Designing a minibinder for the YedYZ catalytic subunit

The target is the molybdopterin-dependent catalytic subunit of the DMSO/TMAO reductase YedYZ from Burkholderiales, or possibly one domain of it.

Target sequence: MKAATVLAEPTLSLSGHVPHPRQIDMAEIFQLKRRELGPTQVNCFTGRPVFSAQSYVGVRLIDLLDRSGFSSQPRSELKRCVVIAQGADDYQAIFSWNELYNADAGDGVLVVYERDGELLREPVGPLSLLATADRQLGPRHLRGLREIRVRLL

Starting binder sequence: DEFSFPKDYTPLQQAFYLIYYFAKYGMEDSPDFKELAALAERIQKLSPKEQKKYRKLLKKYQRRFRRRLAKRQ

Predicted complex (target, then binder):
């Protein structure tokens, strides 16, 4: 597998209970508002260290969802929506509309494309996901993010 | 230099890389940024042979980025 091919080809699938299902490529992501994160420690749920980084750059998950018109839907439906991000090895991270849009933690759910000043490469990249308000980042740390599905429960 | 393409990038990857660097240095308001975004969309739909025709154009945008960056520093 060649790193150069991976950077050019990946798209992020955004589907499910959204007005405008779509594919989002890296060019569109790079045009969204950049969000920067300083030194970051990723630990397992038990607190055991996994890795660390000095910086990340990415975009809010909210900003990606809004590219599909997600938040324009009726509030009664949104309250019942679950956002499922899926990455490598079928790993999933799950969020509610309320957590993302009605809690302080939502601004800290980032889809990142840069770590320590460099673009992410396979298998970690081109996109990863971090829920930076979690006490331990490991359980919702998602590598190789390629799909976001919204489900109405 | 602070900016160069990885040696094995395709034209499409070069376009994406340029878009990233314009955004990184706060140049999103430049007409070049909008032109690059449109160019990337067009290149993505082309065959590999057709994409190769854009290498000179992408080098032009690279030079313009470097010039803009030099003015800021």

All structures and outcomes here are computed predictions, and none has been tested by experiment.

1. The starting binder cannot be placed reliably on the target, so its loop residue D8 and first-helix residue F16 have no known partners. What does D8->Y/F16->R do? The design is inferior by the score. Its placement is still uncertain, leaving no contacts to explain the result.

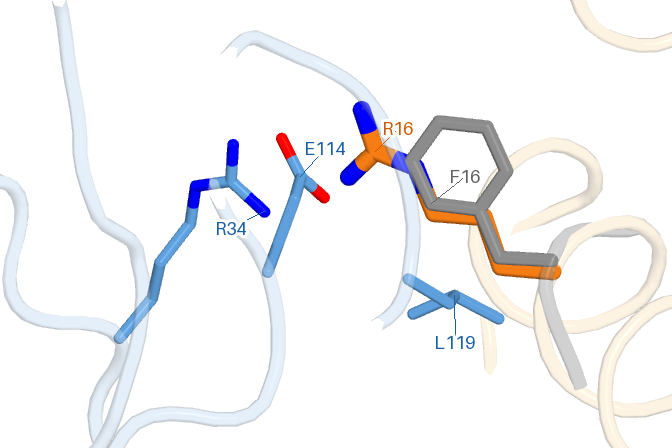
F16->R near target R34, E114 and L119, with the old binder overlaid on the new pose, the old side chain gray, the new one orange and target residues blue. These views use one predicted model apiece and draw its polar contacts as dashes; the text follows the consensus of the predictions, so the two can differ.

2. Q44, in the starting binder's second helix, also has no known partner. How does Q44->K fare? Predicted binding is far stronger, and this becomes the running best. The binder now has a defined pose in which K44 forms a salt bridge with target D25, a charge pair that probably helps fix its position.

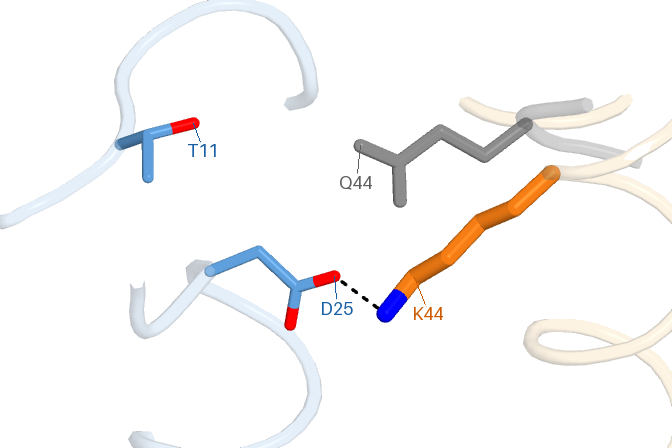
Q44->K with target T11 and D25.

3. In the first helix, F16 rests against target L7, A8, D25, M26 and A27, while Y20 lies on target F30, Y113 and L119 and hydrogen-bonds to E114. What follows from F16->Y/Y20->H? The modelled interaction gets much weaker. The defined pose is lost, perhaps because both substitutions bring more polar groups to a largely hydrophobic surface, though their effects cannot be separated.

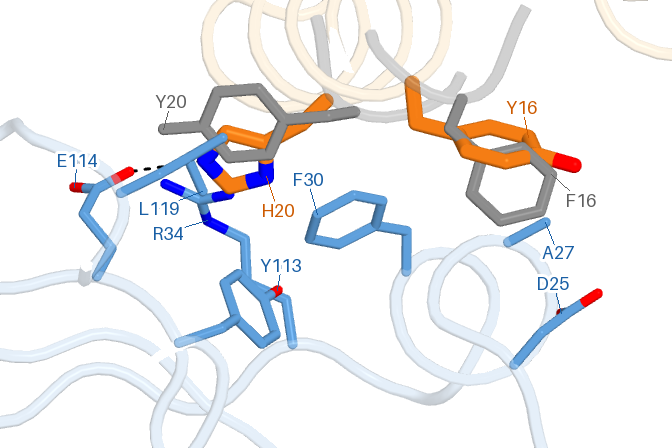
F16->Y/Y20->H with target D25, A27, F30, R34, Y113, E114 and L119.

4. The binder's loop residue E28 makes no lasting contact with the target. What is the effect of E28->Q? It is predicted to strengthen binding greatly and is carried forward. Q28 makes no lasting contact either. Removing a negative charge may matter, but the contacts do not explain the gain.

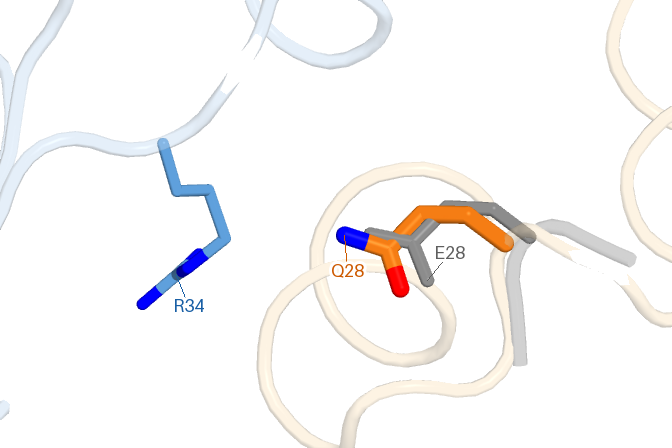
E28->Q with target R34.

5. Binder K44 pairs with target D25. How does K44->R compare? Predicted binding is weaker, so lysine stays. Arginine forms the same salt bridge, so the contacts give no reason for the drop, and positive charge is evidently not all that counts here.

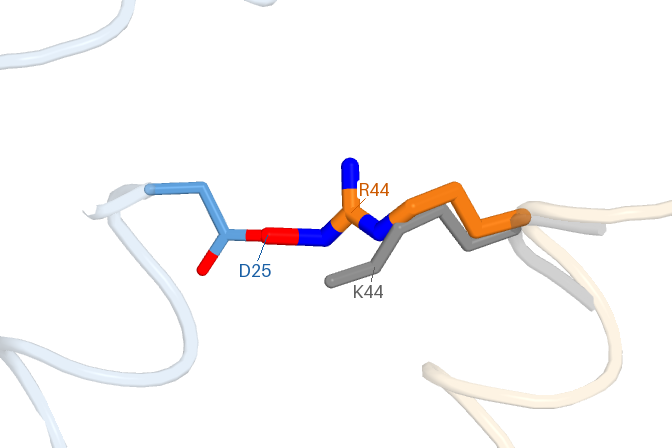
K44->R with target D25.

6. In the first helix, I19 leans on target F30, beside Y20 with its hydrophobic contacts and its hydrogen bond to target E114. What happens with I19->T/Y20->N? The design is far inferior by the score. The binder adopts a different pose, with T19 making no stable contact and N20 meeting target M26. These smaller, polar side chains probably cannot cover the surface around target F30.

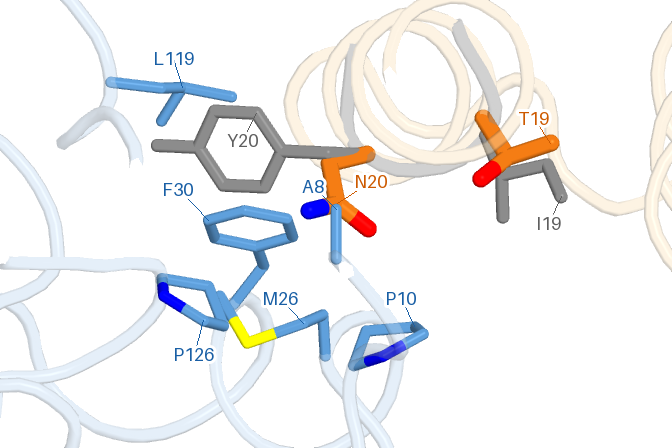
I19->T/Y20->N with target A8, P10, M26, F30, L119 and P126, the old binder overlaid on the new pose.

7. Y17 in the first helix only grazes target L7, and A37 in the second only grazes target Q31. Where does Y17->L/A37->I lead? The modelled interaction gets stronger, and both substitutions join the running best. L17 settles against L7 and I37 against Q31, while binder Q28 gains a hydrogen bond to the backbone of target F30. Binder K24 loses its salt bridge with target E114, but also its unfavorable closeness to the positive R34. Closer packing may explain the gain, though neither substitution can be credited alone.

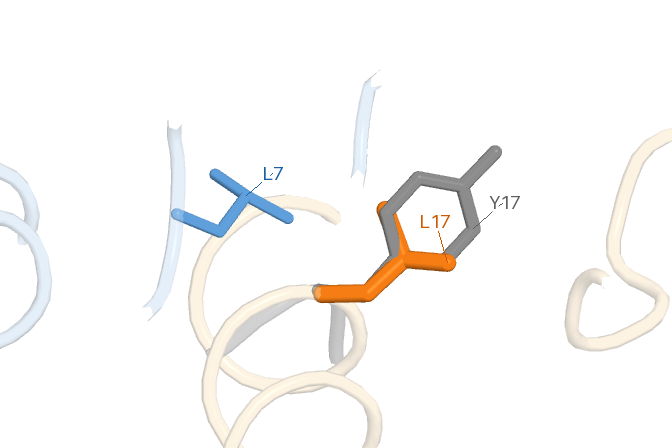
Y17->L with target L7.

8. In the first helix, L12 contacts target A8, and F16 spans target L7, A8, D25, M26 and A27. What does L12->Y/F16->V bring? It is predicted to strengthen binding, and both substitutions are kept. Y12 just brushes target D25, while V16 sits against L7, M26, A27 and now F30. Binder Q13, L17 and I19 lose their packing against target A8, L7 and F30, respectively. The compact valine may let the helix seat differently, but its share of the gain is unknown.

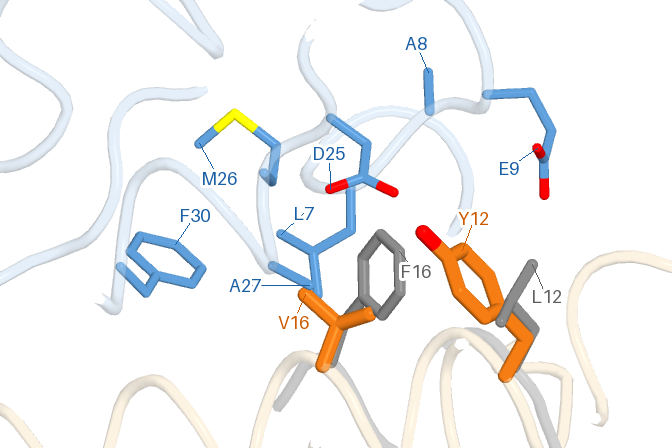
L12->Y/F16->V with target L7, A8, E9, D25, M26, A27 and F30.

9. A23 in the first helix lightly touches target F30 and R34, and binder I37 rests on target Q31. How does A23->V/I37->S turn out? Predicted binding is weaker. V23 only skims F30 and S37 only skims Q31, although binder I19 now reaches Q31. Losing the bulk of isoleucine is a plausible cause, but valine may also contribute.

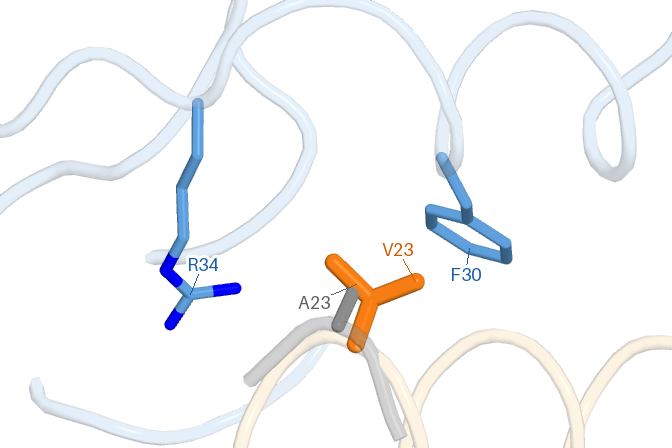
A23->V with target F30 and R34.

10. Binder V16 nestles among target L7, M26, A27 and F30. What does V16->I, which adds one carbon, do? The modelled interaction gets weaker. I16 keeps A27 and F30 but loses L7 and M26, while binder I19 regains F30. The longer branch seems to fit this hydrophobic site less well.

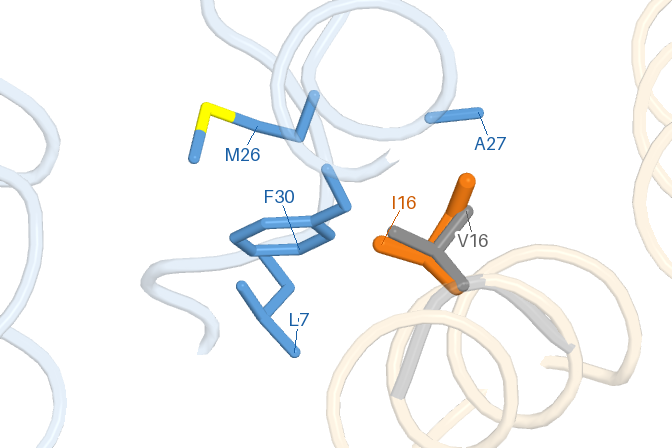
V16->I with target L7, M26, A27 and F30.

11. The binder's loop residue D8 has no stable partner, and L17 now makes only glancing contact with target L7 and L119. What comes of D8->L/L17->M? The design is inferior by the score. L8 finds no partner, while M17 lies more fully against both target leucines. The contacts do not account for the decline, although a leucine left exposed in the loop could carry a cost.

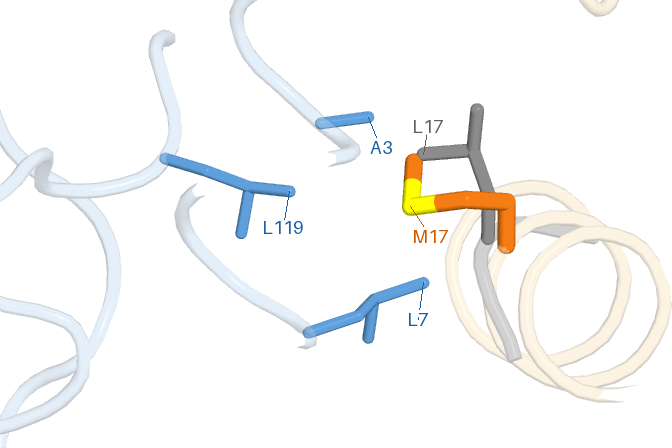
L17->M with target A3, L7 and L119.

12. Binder Y12 brushes the acidic target residue D25. How does Y12->K perform? It is predicted to weaken binding. K12 lies against target A8 and forms no salt bridge with D25. Binder Y9 gains a hydrogen bond to the backbone of target A4, and binder L17 closes on L7. These added contacts leave the loss unexplained.

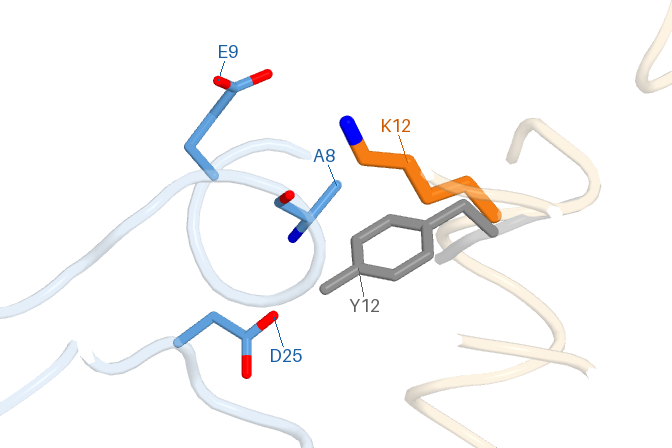
Y12->K with target A8, E9 and D25.

13. In the running best, K24 of the first helix lies along target R34, again forms a salt bridge with E114, and hydrogen-bonds to the backbone of G117. What is the result of K24->Y? Predicted binding is far weaker. Y24 keeps only the contact with R34, which suggests that lysine's charged amino group does the important work.

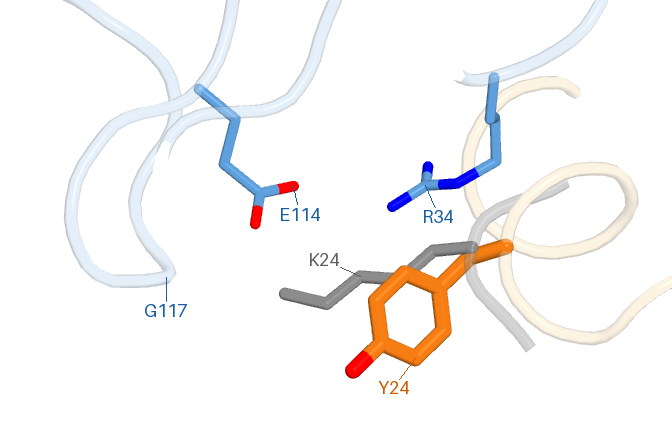
K24->Y with target R34, E114 and G117.

14. The binder's loop residue Y9 rests on target A3 and L7. What does Y9->A do? Predicted binding is essentially unchanged, and the running best keeps its tyrosine. A9 holds no lasting contact, so the ring's packing appears to contribute little.

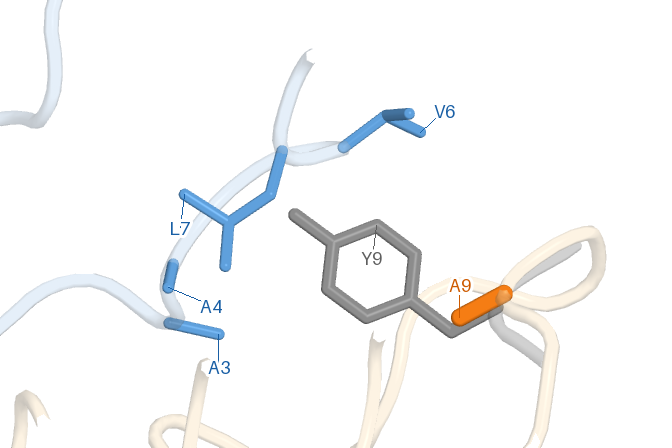
Y9->A with target A3, A4, V6 and L7.

15. Binder Y20 lies on target F30, Y113 and L119 and hydrogen-bonds to E114. How does Y20->M compare? The modelled interaction gets much weaker. M20 retains F30 and L119 but loses Y113 and the hydrogen bond, and binder K24 loses its bond to the backbone of target G117. Hydrophobicity alone seems insufficient: tyrosine offers both a broad ring and a hydroxyl, and may help position K24.

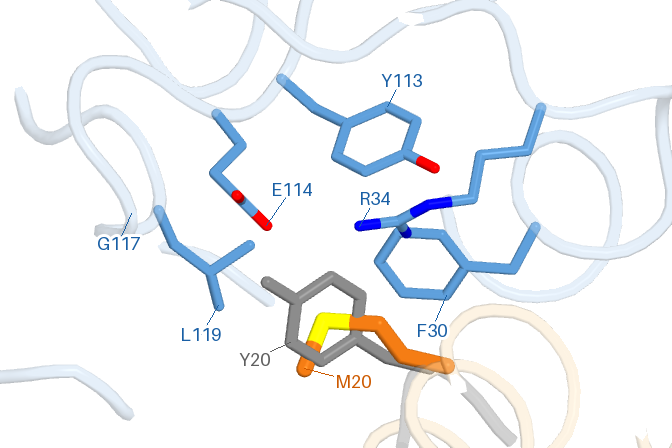
Y20->M with target F30, R34, Y113, E114, G117 and L119.

16. Binder V16 contacts target L7, M26, A27 and F30, while I19 just reaches A27 and F30. What happens with V16->F/I19->L? The design is far inferior by the score. F16 trades A27 for target L119, and L19 presses on A27 and F30. Binder F33 gains contact with target F30, and binder Q28 hydrogen-bonds to its backbone. Crowding around F30 is possible, but the contacts do not establish a cause, and earlier designs held a pose with F16.

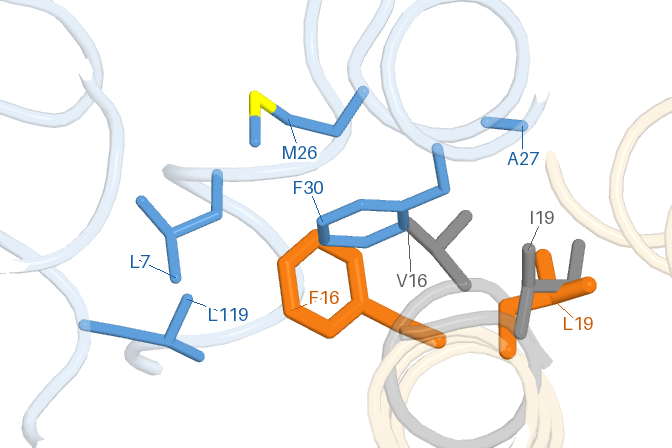
V16->F/I19->L with target L7, M26, A27, F30 and L119.

The best overall is design 8, which combines L12->Y/F16->V/Y17->L/E28->Q/A37->I/Q44->K. Its interface is modelled with confidence, and its predicted binding is far stronger than that of the starting binder.

Final binder sequence: DEFSFPKDYTPYQQAVLLIYYFAKYGMQDSPDFKELIALAERIKKLSPKEQKKYRKLLKKYQRRFRRRLAKRQ

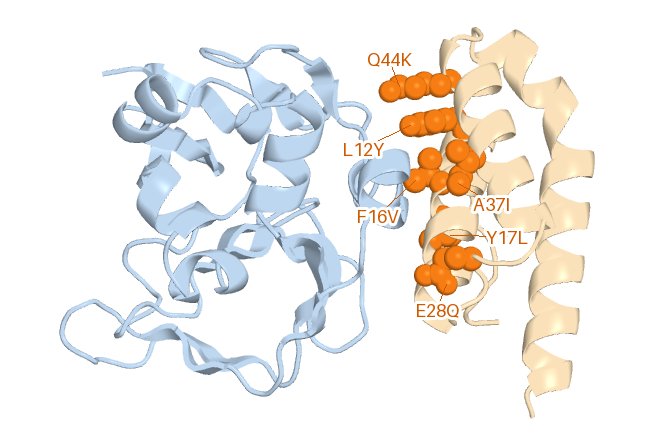
The whole final complex, with the target pale blue, the binder pale orange and the side chains that differ from the start shown as orange spheres.

The predictions favor a binder that covers the hydrophobic surface around target F30 and pairs with the acidic residues on either side. On the first helix, they favor a compact valine at 16 against target L7, M26, A27 and F30, a tyrosine at 20 that covers F30, Y113 and L119 while bonding to E114, and a lysine at 24 for E114 and the G117 backbone. On the second helix, they favor lysine at 44 for target D25 and, less certainly, isoleucine at 37 against Q31. Glutamine is preferred to glutamate at binder position 28 for reasons that remain unclear, while the ring at 9 appears dispensable.

The predictions argue against replacing binder Y20 or K24, enlarging V16, or using lysine at 12 or arginine at 44. They also caution against judging a substitution by added contacts alone, since several designs gain contacts yet have weaker predicted binding.